# Refining a minibinder against an FHIPEP family type III secretion protein

The target is an FHIPEP family type III secretion protein from Pseudomonadota, or possibly one domain of it: AQQLLDQHTKQSPKLIEDLIPGVISLTTLHKVLQNLLSERVPIRDMRTIIVTLAEYATPQSDADELTARVRARLSRAITQQWVPGDDDIQIIGLDMSLEQLLVQATQSGSAIEPGIAENLMKQTEQALQHQEALGAPPVLLVNPALRLMLSRYLRRIFPQLAVLSSQEINTQRN

The starting binder has 63 residues: MSRTDEILDRLYELFMEFFRLYEKEYEEDGRGLTEEERRRFERLQQMIKELLAEFLRLEAEEN

Modelled complex:
């Protein structure tokens, strides 16, 4: 059940708790759709979104985890958005040593050390400048374990950036 | 156009309106919803629930 909001200043409308009994709430569905829209993922394929959520959602499911599952099923649309047609596109990633450090920090729950954060910003800015010079889209390809964290962190600084994982691009290159 | 396709098109429209009202109610600068908008917001939630239930029932019958 949703915790009661502090009601000292305003009244908030309640979302319907149980949209799909025992599977997904309207709150969870809303969060998944917000996550997709905030990263400019098209939501016109409502069938894929809804069916994926019905397949994977449980009452204990995390909206971020469900979003990742939906994104994987929308990989064709995501790929088309950034890599139209069958042309090879130059996609830049982070070097391996930096990714390994970031994965370790994520798994341990540690804050990113300032030197690692500075390196991350430098590599990201260089990737964006390189892509712009080539007329290529502003895409950074990262390890799936890092995608969400890096997207949230980097897009605050680089709003034009799209952070994608190999699961979202490699499945639709046909 | 199949019934499930019609439901999905309708759901898309309802979700876009729902998001607009949600942002108006819960944005940091939120002025809140008017009484008319609040009634519409609550009705949208019920309409979405009903259409999703129907879509999932029909989808299960096809699979």
């Amino acid at each position: 059940a949703q915790q009661l909001l502090d009601q000292h200043t305003k009244q908030s409308p309640k979302l319907i708790e149980d949209l799909i009994p025992g599977v997904i709430s309207l709150t969870t569905l809303h969060k998944v759709l917000q996550n997709l829209l905030s990263e400019r993922v098209p939501i016109r394929d409502m069938r894929t979104i809804i069916v994926t959520l019905a397949e994977y959602a449980t009452p204990q499911s995390d909206a971020d985890e469900l979003t990742a599952r939906v994104r994987a099923r929308l990989s064709r649309a995501i790929t088309q958005q950034w890599v139209p047609g069958d042309d090879d596109i130059q996609i830049i990633g982070l070097d391996m040593s930096l990714e390994q450090l970031l994965v370790q920090a994520t798994q341990s729950g540690s804050a990113i050390e300032p030197g690692i954060a500075e390196n991350l910003m430098k590599q990201t800015e260089q990737a964006l400048q390189h892509q712009e010079a080539l007329g290529a889209p502003p895409v950074l390809l990262v390890n799936p374990a890092l995608r969400l964290m890096l997207s949230r962190y980097l897009r605050r600084i680089f709003p034009q950036l799209a952070v994608l994982s190999s699961q979202e691009i490699n499945t639709q290159r046909n | 156009m199949s019934r499930t396709d019609e439901i999905l098109d309708r759901l898309y429209e309802l979700f876009m309106e729902f998001f607009r009202l949600y942002e108006k109610e819960y944005e940091e600068d939120g002025r809140g919803l008017t009484e008319e908008e609040r009634r519409r917001f609550e009705r949208l939630q019920q309409m979405i629930k009903e259409l999703l239930a129907e879509f999932l029932r029909l989808e299960a019958e096809e699979n």

Two binder helices lie across a largely helical site. Hydrophobic target residues, including Leu29, Leu33, Met46 and Ile50, are accompanied by the polar His30, Gln34 and Arg47 and by a loop carrying Ile43 and Arg44.

All structures and binding outcomes here come from computation, not experiment. Each variant is compared with the reference, the best design so far.

## F15L

Binder Phe15, in the first helix, rests against target Leu29, Leu33 and Met46. Under F15L, interaction with the target is predicted to be favoured, and this variant becomes the reference. Leucine keeps only the Leu29 contact here, so the contacts do not explain the gain.

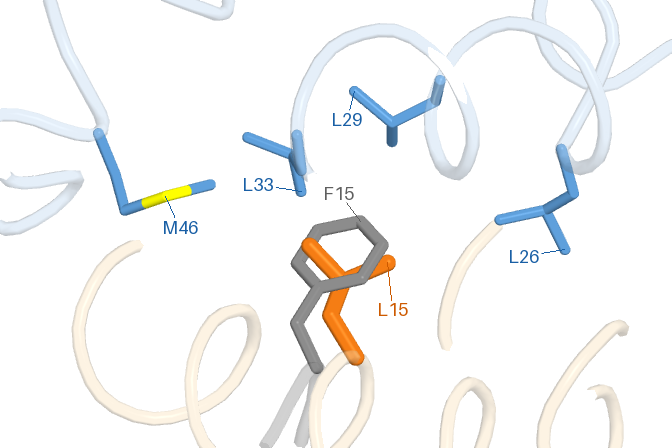
F15L, with the old side chain in gray, the new in orange, and target Leu26, Leu29, Leu33 and Met46 in blue. Each close-up shows one of several predicted models, with close polar atoms joined by dashes; the text goes by what most predictions agree on, which may be fewer bonds.

## L52Q

Binder Leu52, in the second helix, touches target Leu19 and Ile50. What L52Q produces is far weaker predicted binding. Glutamine meets target Val23 and Ile24 instead, hydrogen bonding to the latter's backbone, and the binder shifts. A polar amide probably suits this hydrophobic patch poorly, and Leu52 stays.

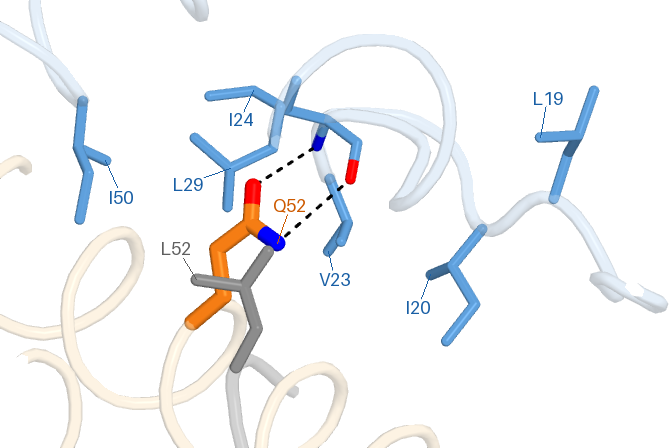
L52Q among target Leu19, Val23, Ile24 and Ile50.

## F19Q

Binder Phe19 lies against target His30 and Leu33. Checked in silico, F19Q looks like a wash and is not kept. Glutamine hydrogen bonds to His30, which may offset the packing lost with the ring.

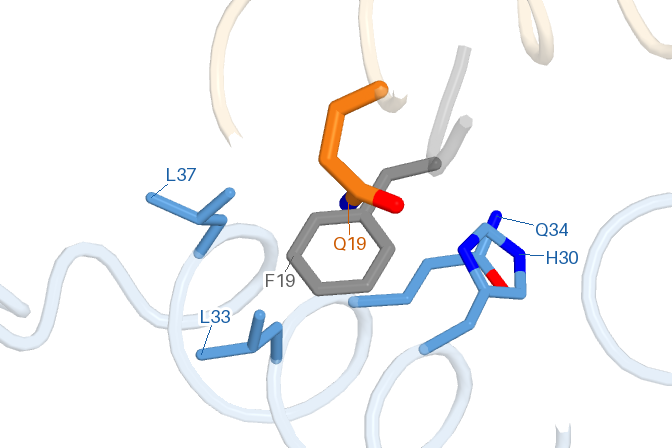
F19Q beside target His30, Leu33, Gln34 and Leu37.

## L8N

Binder Leu8, early in the first helix, contacts target Met46 and Arg47. Under L8N, predicted binding is essentially unaffected, so the reference stands. Asparagine still touches Met46 and hydrogen bonds to the target backbone at Arg44, Met46 and Arg47. The pose shifts, however, and contacts lost by binder Gln45 and Phe55 may cancel the benefit.

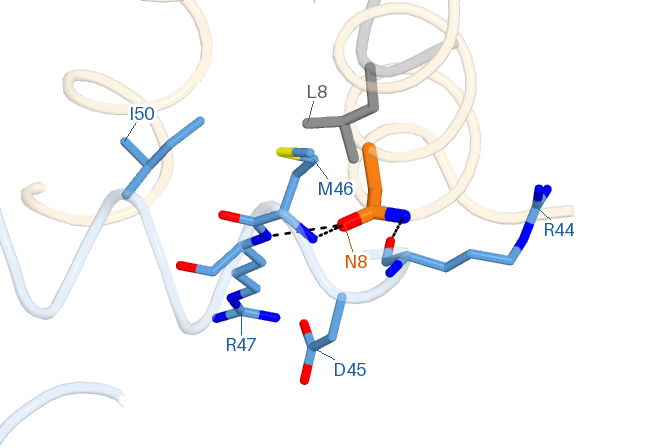
L8N near target Arg44, Asp45, Met46 and Arg47.

## F18Y

Binder Phe18 sits against target Leu15 and Leu26. What F18Y produces is tighter predicted binding, and it joins F15L in the reference. Tyrosine leans on target His30 and hydrogen bonds to it. As the binder resettles, its Lys49 reaches target Leu26 and its Leu56 reaches target Ile24, while its Gln45 loses contacts. The gain could reflect the added hydroxyl's bond, the new pose or both.

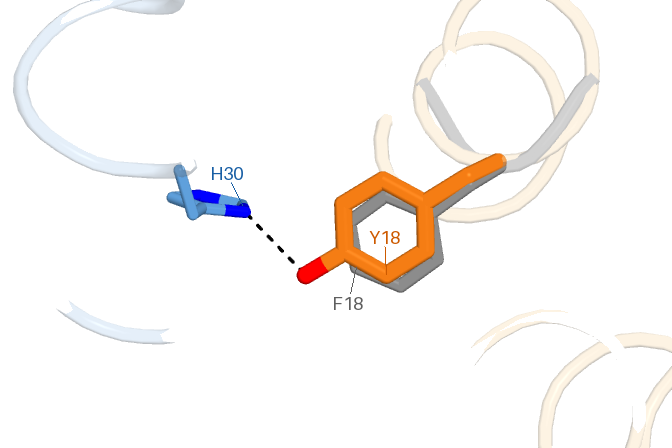
F18Y beside target His30, with the old binder laid onto the new pose.

## D5A

Binder Asp5 forms a salt bridge with target Arg47. In silico, D5A looks neutral, and it is set aside. Alanine only grazes Arg47, suggesting that this bridge adds little, perhaps because binder Glu59 also pairs with that arginine.

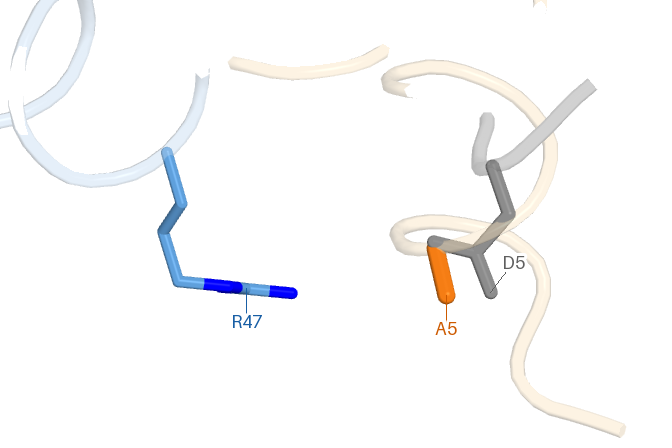
D5A next to target Arg47.

## Y12E and F55L

Binder Tyr12 covers target Ile43, Arg44 and Met46, while binder Phe55 meets target Arg47, Ile50 and Val51. Under Y12E with F55L, interaction is predicted to be strongly disfavoured, and neither is kept. In a shifted pose, glutamate retains only Met46 and leucine hardly reaches Ile50. Lost aromatic packing is a likely cause, though the pair cannot show which change costs more.

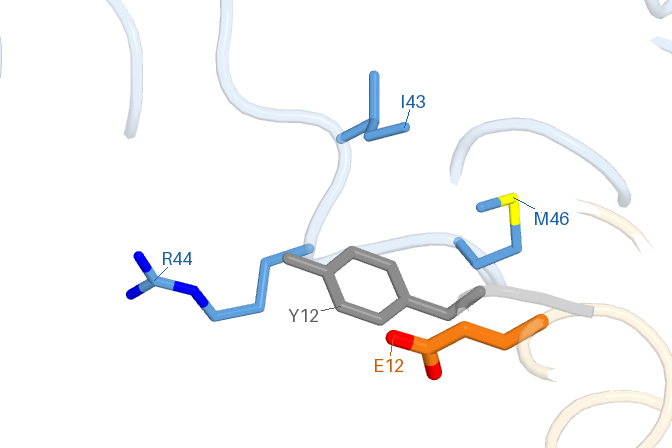
Y12E facing target Ile43, Arg44 and Met46.

## M16Q and L56F

Binder Met16 touches target Ile43, and binder Leu56 touches target Val23 and Ile24. What M16Q and L56F produce together is much the same predicted binding, leaving the reference in place. Glutamine makes no lasting contact, while phenylalanine spans target Ile24, Ile50 and Ala54. A loss and a gain may balance, or both may be unimportant.

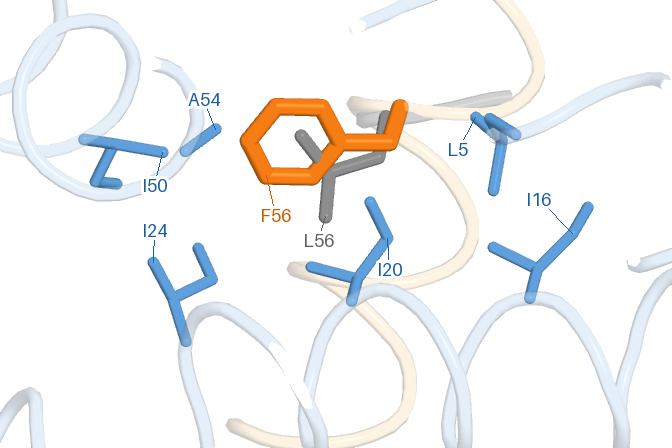
L56F among target Ile20, Ile24, Ile50 and Ala54, with the old binder overlaid on the new pose.

## K49A

Binder Lys49 leans on target Leu26. Checked computationally, K49A looks like a draw and is not adopted. Alanine has no stable contact with the target, so the lysine's packing appears dispensable.

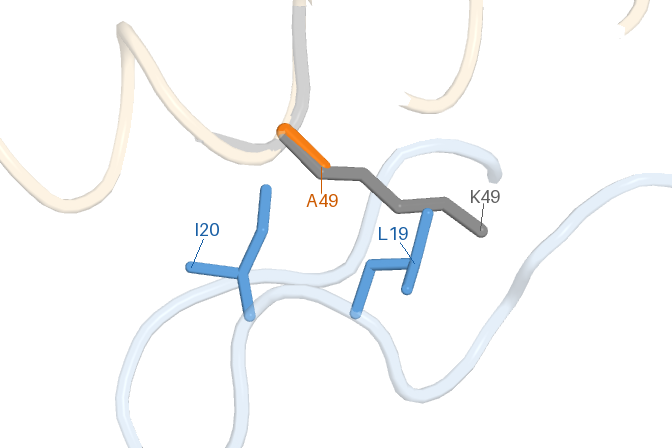
K49A near target Leu19 and Ile20, with the old binder overlaid on the new pose.

## L8F

Binder Leu8 still sits against target Met46 and Arg47. Under L8F, interaction is predicted to be disfavoured, so leucine stays. The ring touches the same residues, but the binder moves. Despite new contacts elsewhere, its Thr4 loses a hydrogen bond to target Arg47 and its Tyr12 leaves target Ile43 and Arg44. The extra bulk probably pushes the helix off this loop.

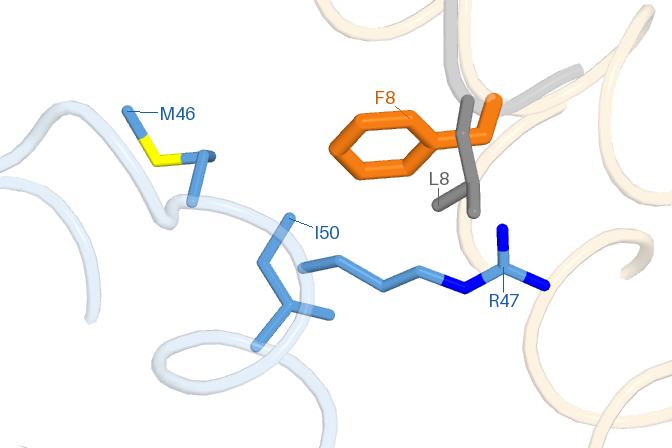
L8F beside target Met46, Arg47 and Ile50, with the old binder overlaid on the new pose.

## D5N

Binder Asp5 pairs its charge with target Arg47. What D5N produces is essentially unaltered predicted binding, and the reference holds. A hydrogen bond to Arg47 replaces the salt bridge. As with alanine, the charge seems unnecessary.

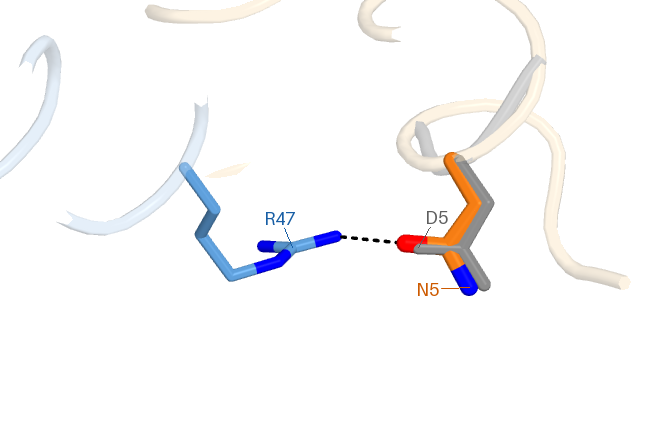
D5N next to target Arg47, with the old binder overlaid on the new pose.

## M16I

Binder Met16 reaches Ile43 in the target loop. Checked in silico, M16I looks like a wash and is dropped. Isoleucine only brushes Ile43, which suggests that this contact is peripheral.

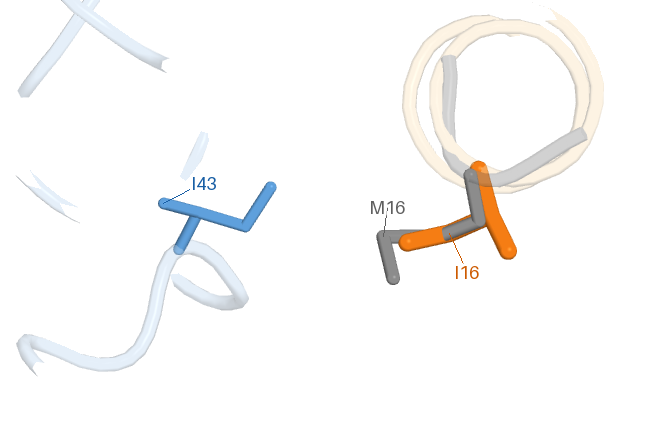
M16I beside target Ile43.

## Y12F and L52Y

Binder Tyr12 contacts target Ile43, Arg44 and Met46, and binder Leu52 now contacts target Ile24 and Ile50. Under Y12F with L52Y, modelled interaction is strongly disfavoured, and both are discarded. Phenylalanine loses Arg44, while the new tyrosine meets target Leu19, Ile20 and Ile50. The pose shifts, breaking the hydrogen bond from binder Tyr18 to target His30. Crowding at position 52 is plausible, but neither change is tested alone.

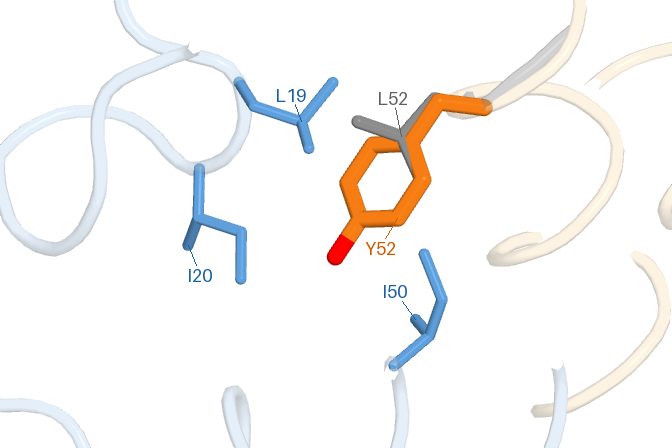
L52Y among target Leu19, Ile20 and Ile50, with the old binder overlaid on the new pose.

## L8Y

Binder Leu8 lies on target Met46 and Arg47. What L8Y produces is far weaker predicted binding, so the reference is unchanged. Tyrosine keeps those neighbours and hydrogen bonds to the Arg47 backbone, yet binder Thr4 and Tyr12 lose the same contacts as with L8F. An aromatic ring again seems too large here.

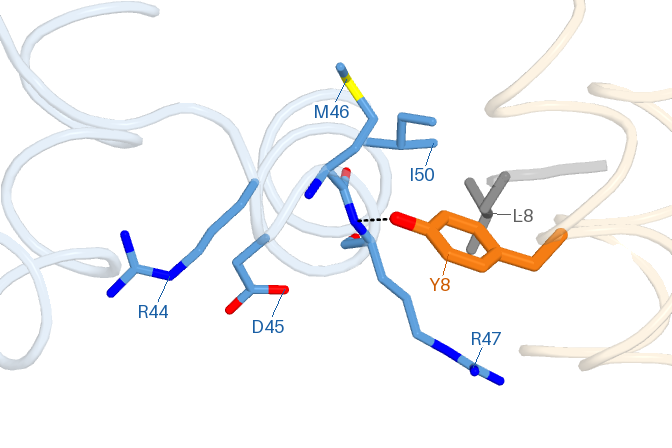
L8Y near target Arg44, Met46, Arg47 and Ile50.

## E59D

Binder Glu59, late in the second helix, forms a salt bridge with target Arg47. In silico, E59D looks neither better nor worse, and it is not carried forward. The shorter aspartate preserves the bridge, which probably explains the tolerance.

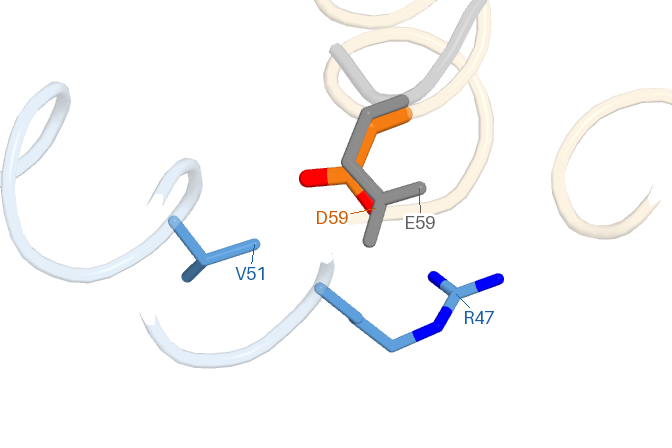
E59D beside target Arg47 and Val51.

## L8N and F19M

Binder Leu8 touches target Met46 and Arg47, and binder Phe19 now touches target His30, Leu33, Gln34 and Leu37. Under L8N with F19M, interaction is predicted to be favoured, and both enter the reference.

Asparagine again hydrogen bonds to the target backbone at Arg44, Met46 and Arg47, while methionine keeps all the ring's partners except Gln34. The pose shifts, and binder Tyr18 loses its hydrogen bond to target His30 but gains packing against target Leu26. Binder Thr4 and Asp5 give up their bonds to target Arg47. Flexible methionine may accommodate the pose that asparagine prefers. Still, L8N alone is neutral on an earlier reference and F19M is never isolated, so the credit belongs to the pair.

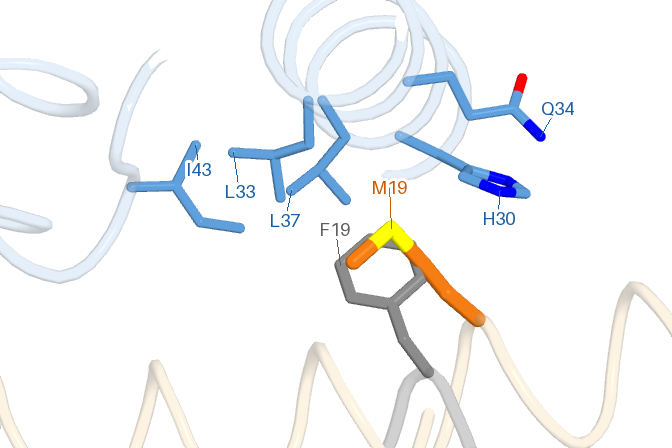
F19M among target His30, Leu33, Gln34 and Leu37.

## Y12E

In the new reference, binder Tyr12 still covers target Ile43, Arg44 and Met46. What Y12E alone produces is about the same predicted binding, and tyrosine stays. Glutamate keeps these contacts, and binder Met16 gains one with target Ile43, so a ring appears optional. This casts suspicion on F55L in the earlier pairing, although the reference differs.

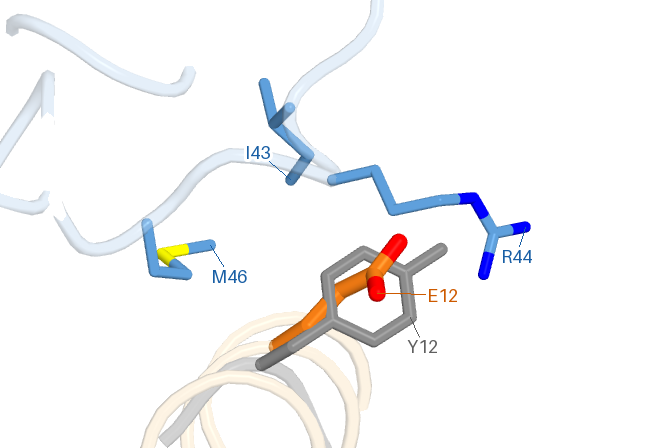
Y12E against target Ile43, Arg44 and Met46.

## Y12D

Y12D replaces the same binder tyrosine, lying over target Ile43, Arg44 and Met46. Checked in silico, it looks like a major downgrade and is rejected. Aspartate touches only Met46. It has glutamate's charge but is one methylene shorter, so insufficient reach is a likely cause, perhaps compounded by its lower helix propensity.

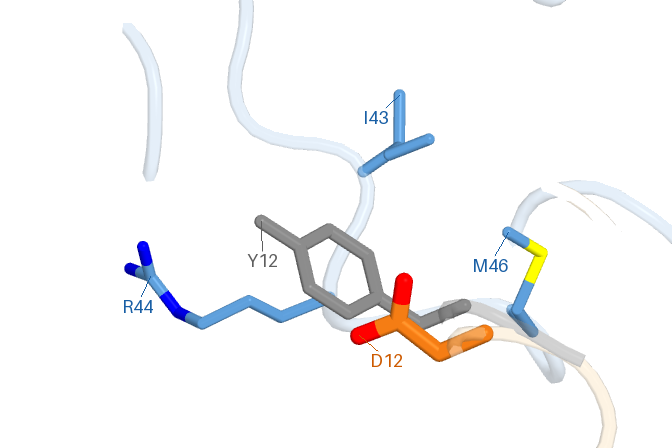
Y12D facing target Ile43, Arg44 and Met46.

## The resulting design

The best design carries L8N, F15L, F18Y and F19M: MSRTDEINDRLYELLMEYMRLYEKEYEEDGRGLTEEERRRFERLQQMIKELLAEFLRLEAEEN

Its predicted binding is far better than that of the starting design, and its interface is modelled with confidence.

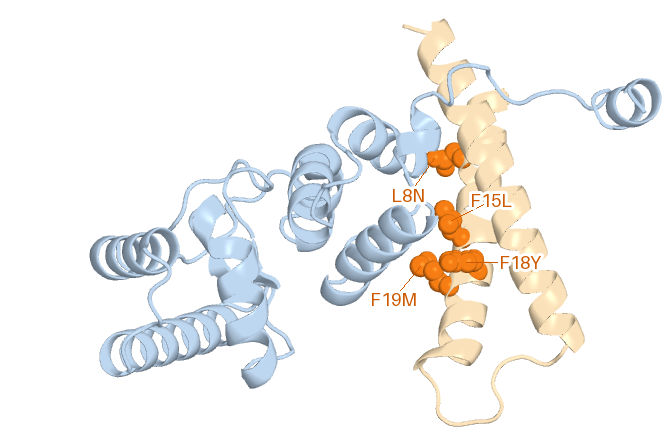
The final complex, with the target in pale blue, the binder in pale orange and the changed side chains as orange spheres.

## What this target wants from a binder

The predictions favour moderately sized hydrophobic side chains at the centre. Binder Leu15, Met19 and Leu52 together cover target Leu29, Leu33, Leu37, Met46 and Ile50, and binder Phe55 and Leu56 extend the packing around target Ile50.

Around that centre, they favour tyrosine over phenylalanine at binder position 18, beside target His30. Position 8 suits a compact residue, with asparagine bonding to the target backbone and helping when paired with F19M. Position 12 appears to need enough length to reach target Ile43 and Arg44, as tyrosine and glutamate both do alongside binder Asn8 and Met19. Binder positions 5, 16, 49 and 59 tolerate the changes tried, although the negative charge at 59 is never removed.

The predictions argue against aromatic rings at binder position 8, aspartate at 12 and glutamine at 52. Tyrosine at 52 and leucine at 55 also deserve caution, though the evidence against each comes only from paired changes.